# Minibinder mutants against 8-oxo-dGTP diphosphatase

The target is 8-oxo-dGTP diphosphatase from Gammaproteobacteria.

Target sequence: MKVIDVAVGVIKREQEIYISKRAADLHQGGKWEFPGGKQESGETSAQALTRELKEEVGIQVIHIQDYMLIEHDYGDKCVRLHIQLVDKFSGEPTHLEGQISRWVNIAQLTDFDFPAANVAIVAKLQQEFL

Starting binder, the first template: SMSEREVDEFFQELQRLMEEAAREEGKAKALYAKMIKLLKDNAGRIPSEYKNIVEAFIEQLKKFKAQ

In silico complex, binder last:
């Protein structure tokens, strides 16, 4: 069983969360997701997310905190999702790989189709900030 | 065991119930209880790769219901 650590960023500005759409040709393509990426050897989850958010969406993280840990077993690998809340940053998020992205009010997150692994993240956000 | 499509449909129904709970404050505790029951009743049919997600969601819903 291979274990993969992934940093996932819930980027929050006031009552809005930044989300992007998965490429149609990926597993669960067309569903929405939070930005992030695989942790590299020697990185903490915060370091990985800071690097990924700069590369992927063009922001510099200023404040970050642990939010959730979610594990998903894909059979041949186990993915550990280190969900982190990013509520202070510089720059304007834009998806640098050209995927559709948007800011969404927390109250409307359930209007978007998320992978099963992300449903609990949306539930926590709505319970905490609504 | 559920297919990938059935898993998607199952979690989509849970999202719908969460949306209803957010809109219907007077029904929220009952809806959280319904979601917990759905997760528990279907745990044996949900593929094992979702086990930790299901357990975490149940614990989260218990906390929501207790408030």
């Amino acid at each position: 069983m291979k274990v993969i650590d992934v940093a996932v960023g819930v980027i929050k500005r006031e009552q809005e969360i930044y989300i992007s759409k998965r490429a149609a040709d990926l597993h669960q393509g067309g569903k929405w997701e939070f930005p992030g990426g695989k942790q590299e050897s020697g990185e903490t989850s915060a370091q990985a997310l800071t690097r990924e958010l700069k590369e992927e969406v063009g922001i510099q993280v200023i404040h970050i905190q642990d939010y959730m840990l979610i594990e998903h077993d894909y059979g041949d690998k186990c993915v550990r999702l280190h969900i982190q809340l990013v509520d202070k940053f510089s720059g304007e998020p834009t998806h640098l790989e050209g995927q559709i992205s948007r800011w969404v009010n927390i109250a409307q997150l359930t209007d978007f189709d998320f992978p099963a692994a992300n449903v609990a993240i949306v539930a926590k956000l709505q319970q905490e900030f609504l | 065991s559920m297919s990938e499509r059935e898993v998607d449909e199952f979690f989509q129904e849970l999202q719908r119930l969460m949306e209803e709970a957010a809109r219907e404050e007077g029904k929220a505790k009952a809806l959280y209880a319904k979601m917990i029951k759905l997760l528990k009743d279907n745990a044996g049919r949900i593929p094992s790769e979702y086990k930790n997600i299901v357990e975490a969601f149940i614990e989260q819903l218990k906390k929501f219901k207790a408030q």

Nothing here is measured in the lab: structures and outcomes alike are computed predictions.

## 1. D8->Y + Q60->W

In the binder, D8 on helix 1 forms a salt bridge with target K31, and Q60 on helix 3 hydrogen-bonds to the backbone of target A120. With both edits, the predicted complex appears less stable than the template's. The mutant has no reliable modelled placement. Losing the charge pair or adding bulky rings could be responsible.

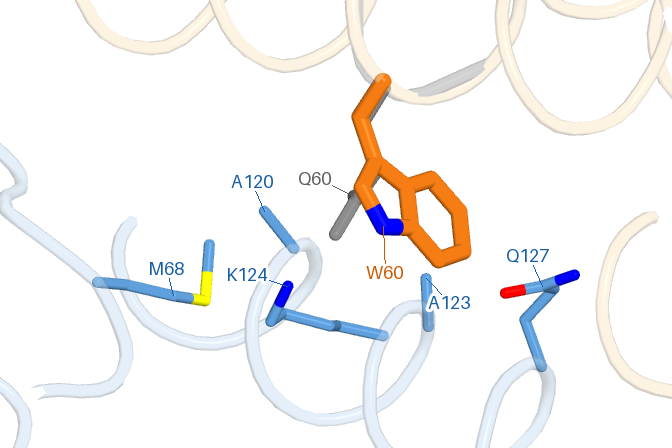
Q60->W laid onto the template's pose, with the old side chain gray, the new one orange, and target M68, A120, A123, K124 and Q127 blue. In every panel, a dashed line is a polar contact in that particular model; the text goes by what most predictions agree on, which may be fewer bonds.

## 2. A22->I

Binder A22, on helix 1, has no lasting contact with the target. Judged against the template, the edit improves predicted binding. I22 rests against target Q126, Q127 and L130, so the larger nonpolar side chain probably covers surface that alanine cannot reach. Binder E4 also switches its hydrogen bond from target H27 to Q28. This mutant becomes the template.

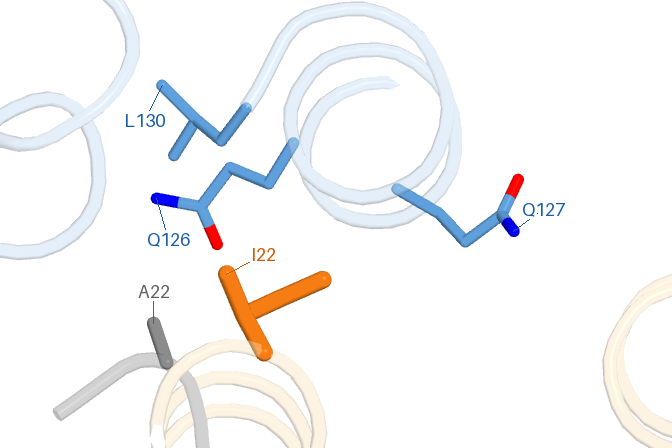
A22->I with target Q126, Q127 and L130.

## 3. E4->G

Binder E4, early in helix 1, hydrogen-bonds to target Q28. The mutant is predicted to be a worse binder than the template. G4 makes no persistent contact, and glycine may also loosen the start of the helix. E4 stays.

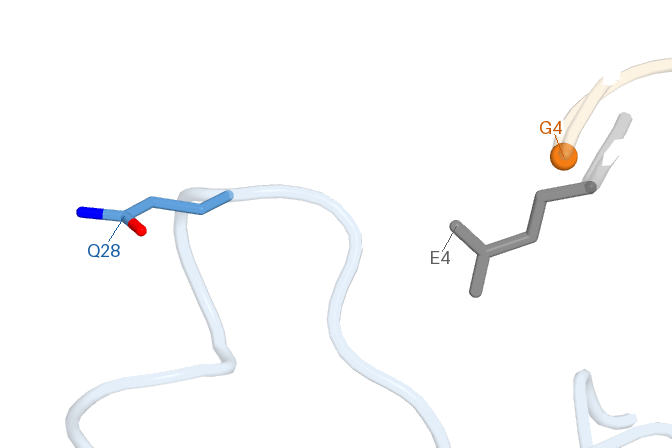
E4->G with target Q28.

## 4. Q60->I

Binder Q60 hydrogen-bonds to the backbone of target A120 and lies against K124. Carrying Q60->I, the modelled complex appears less stable than the template's. I60 touches target M68 instead, and binder E4 loses its bond to target Q28. Giving up contact with the target helix that bears A120 and K124 is a plausible cause.

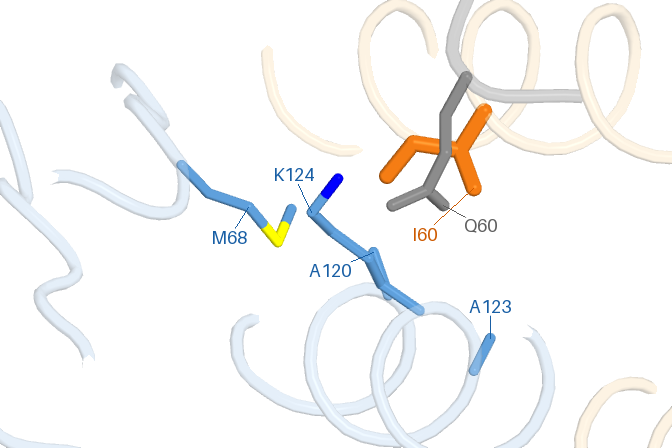
Q60->I with target M68, A120, A123 and K124.

## 5. Q15->A

Binder Q15, midway along helix 1, sits against target T110 and V119. Relative to the template, the edit diminishes predicted binding. A15 only grazes those residues, which suggests that a methyl group is too short to fill the space.

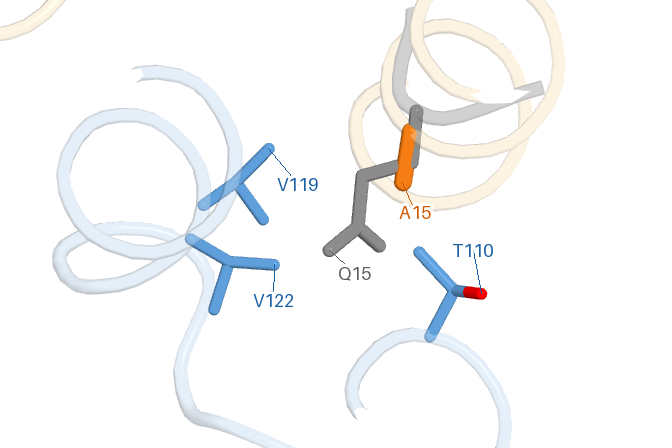
Q15->A with target T110, V119 and V122.

## 6. Q60->V + F64->R

Binder Q60 contacts the target's A120 backbone and K124, while F64, a turn further along helix 3, covers target A123, K124 and Q127. This mutant is expected to bind worse than the template. V60 meets target A123, K124 and Q127, R64 shifts to Q126 and Q127, and several contacts elsewhere rearrange. Arginine may be unwelcome near the positive target K124, but the two edits' effects cannot be separated.

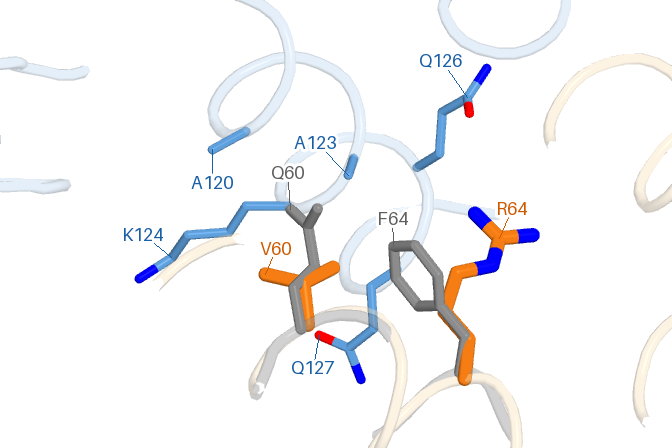
Q60->V + F64->R, with the old binder laid onto the new pose beside target A120, A123, K124, Q126 and Q127.

## 7. Q12->K

Binder Q12, on helix 1, has no regular partner on the target. With Q12->K, the computed complex appears more stable than the template's. K12 forms a salt bridge with target D113, and this added charge pair likely explains the gain. The edit is carried forward.

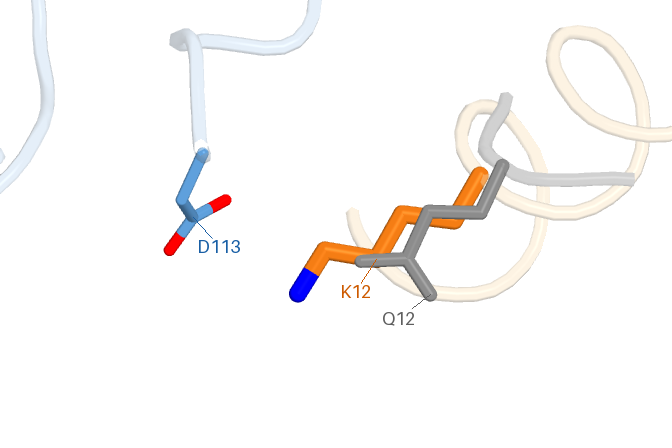
Q12->K with target D113.

## 8. I53->V + A56->I

On binder helix 3, I53 touches target I70, H72 and A117, while A56 makes no consistent contact. Judged against the template, the pair confers improved predicted binding. V53 keeps target I70 and A117, and I56 also reaches I70. The hydrogen bonds from binder E49 and N52 to the target strand rearrange. Moving nonpolar bulk one turn along the helix may fit that strand better, though neither edit can be credited alone. Both enter the template.

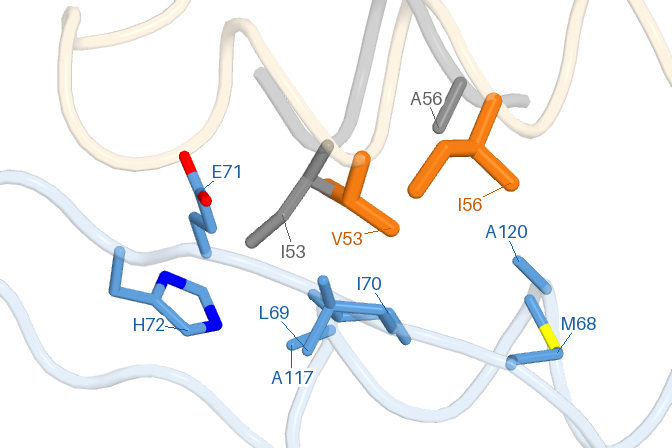
I53->V + A56->I with target I70, E71, H72, A117 and their neighbors.

## 9. E49->S + F64->A

Binder E49, on helix 3, hydrogen-bonds through its backbone to target H72 and leans on Y74. Binder F64 touches target Q127. The mutant is predicted to be about as good a binder as the template. S49 and A64 retain these contacts, so large side chains seem unnecessary at either position. Binder Y50 gains contact with target A116, while binder Q67 loses its bond to target Q127. The template is unchanged.

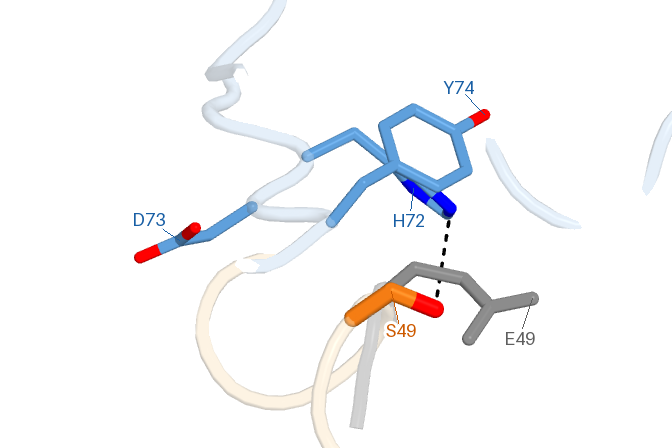
E49->S with target H72, D73 and Y74.

## 10. N52->Y

Binder N52, on helix 3, lies against target E71 and hydrogen-bonds to its backbone. Carrying N52->Y, the predicted complex appears less stable than the template's. Y52 contacts target I70 and H72 instead, and binder E49, Y50 and V53 lose contact with target Y74, H72 and I70, respectively. The ring probably crowds its neighbors off the strand, besides costing the hydrogen bond.

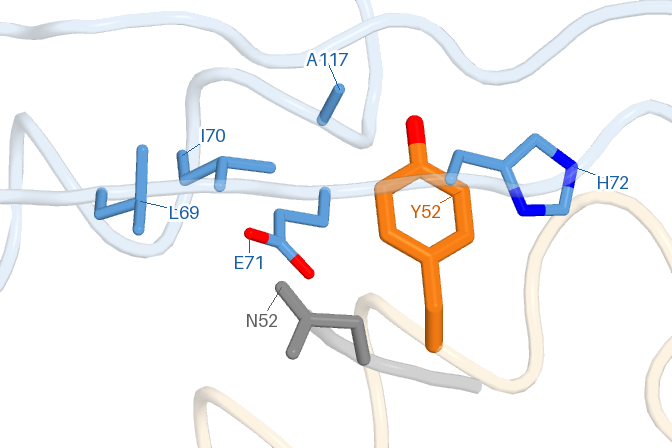
N52->Y with target L69, I70, E71, H72 and A117.

## 11. E19->G + F57->L

Binder E19, on helix 1, hydrogen-bonds to target T110 but sits near the similarly charged D111. Binder F57, on helix 3, covers target V119, A120 and A123. Compared with the template, the pair improves computed binding. G19 only brushes target T110, which binder M18 now contacts, and L57 keeps target V119 and A120. Relief of charge repulsion, an easier fit for leucine, or both may account for the gain. Both edits are kept.

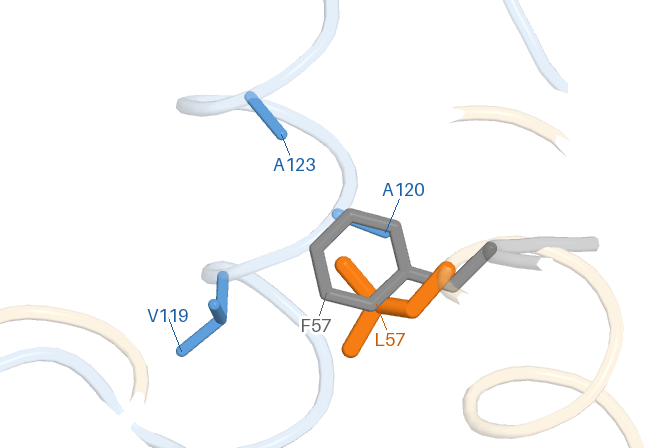
F57->L with target V119, A120 and A123.

## 12. E49->K

Binder E49 still bonds through its backbone to target H72 and touches Y74. The mutant is expected to bind about as well as the template. K49 makes the same contacts, although binder E4 loses the bond to target H27 that it has in this template. Reversing the charge probably matters little because the hydrogen bond at position 49 comes from the main chain. E49 stays.

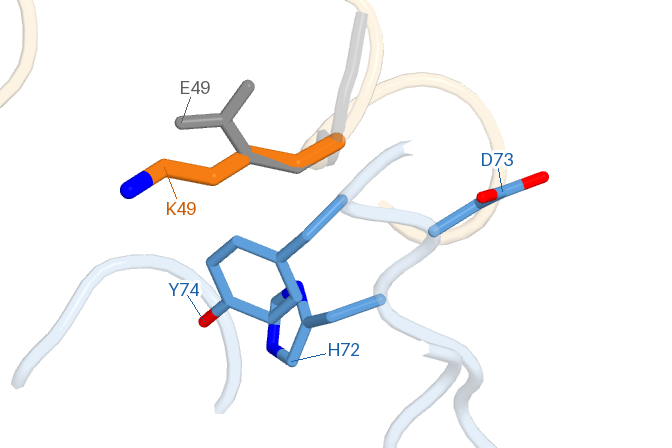
E49->K with target H72, D73 and Y74.

## 13. Q15->V + G19->L

Binder Q15 rests on target V119, and G19 skims target T110. With both edits, the modelled complex appears far less stable than the template's. V15 contacts target T110 and V119, L19 only grazes target A107, T110 and D111, and binder E4 loses its bond to target H27. These contacts do not explain so large a drop, though valine's modest helix propensity may contribute.

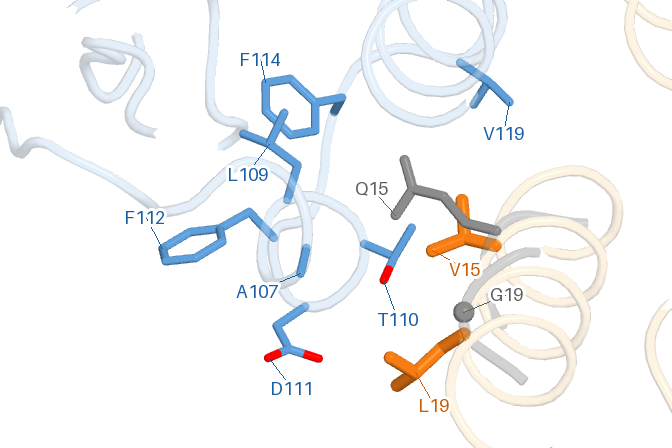
Q15->V + G19->L with target A107, T110, D111, V119 and their neighbors.

## 14. F11->I + I56->L

Binder F11, on helix 1, sits on target A116 and V119, and binder I56 on target I70. Judged against the template, the pair leaves predicted binding about the same. I11 keeps both partners, and L56 touches target M68 as well as I70. Binder Q60 trades target A120 for A123 and K124. Both edited sites seem to tolerate another nonpolar side chain. Neither edit is carried forward.

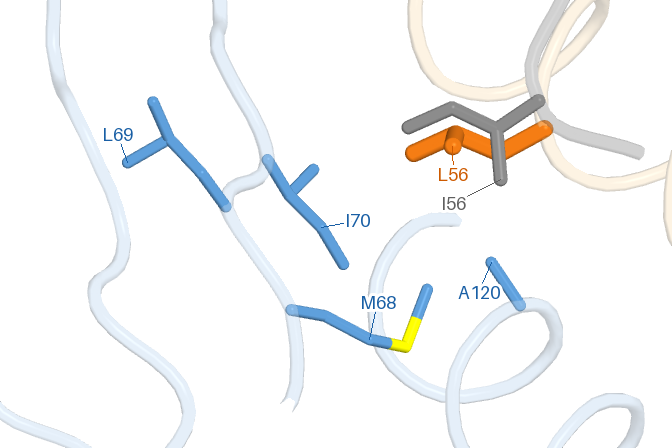
I56->L with target M68, L69, I70 and A120.

## 15. F11->E + E49->Q

Binder F11 covers target A116 and V119, while E49 engages target H72 and Y74. The mutant is predicted to be a far worse binder than the template. Q49 preserves its contacts, but E11 puts a negative charge on a nonpolar patch close to the negative target D113. Binder Y50 and E4 also lose contacts. Since position 49 tolerates serine and lysine, F11->E is the likelier cause, though it is not tested alone.

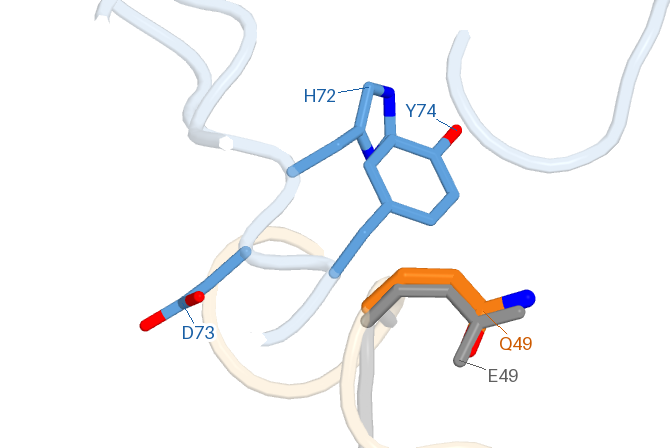
E49->Q with target H72, D73 and Y74.

## 16. Q60->V + F64->A

Binder Q60 touches target A120 and bonds to its backbone, while F64 lies on target A123 and Q127. Carrying both edits, the predicted complex appears more stable than the template's. V60 spans target A123, K124 and Q127, and A64 keeps Q127. That target residue also gains contact with binder K63 and a hydrogen bond from binder Q67. The contrast with mutant 6 suggests that valine fits when position 64 is small, although the templates differ. Both edits are kept.

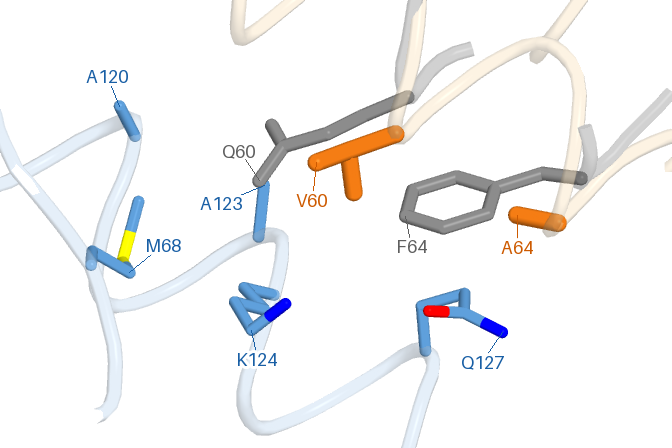
Q60->V + F64->A with target M68, A120, A123, K124 and Q127.

## What the predictions favor

Mutant 16 is the best design overall, with far better predicted binding than the start. It carries Q12->K + E19->G + A22->I + I53->V + A56->I + F57->L + Q60->V + F64->A.

Final binder: SMSEREVDEFFKELQRLMGEAIREEGKAKALYAKMIKLLKDNAGRIPSEYKNVVEILIEVLKKAKAQ

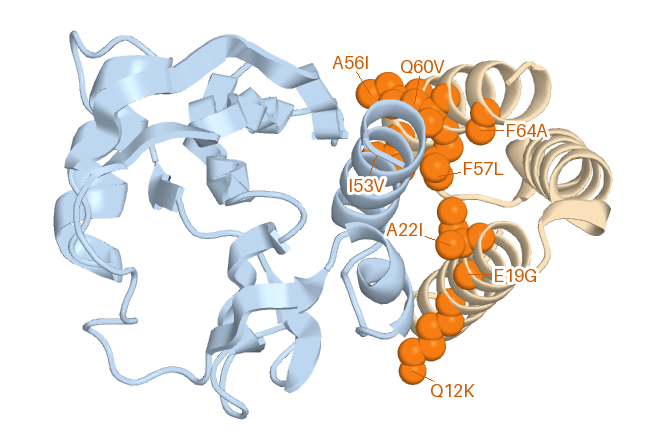
The final complex, with the target pale blue, the binder pale orange and side chains that differ from the start as orange spheres.

The predictions favor a nonpolar face across binder helices 1 and 3. F11, M18, I22, L57 and V60 cover the target from A116 to L130, while V53 and I56 meet target A117 and I70. Medium aliphatic side chains suit helix 3, with a small residue at 64 accompanying V60.

Around that face, the favored binder supplies polar partners: D8 and K12 pair with target K31 and D113, and E4, N52 and Q67 hydrogen-bond to target H27, E71 and Q127. Glutamine fares best among the residues tried at binder position 15, while 49 accepts either charge.

On the binder, the predictions argue against glycine at 4, alanine at 15, tyrosine at 52 and isoleucine at 60. Paired edits also caution, less directly, against acids at 11 or 19 near target D113 and D111, arginine at 64, large rings at 8 and 60, and V15 combined with L19.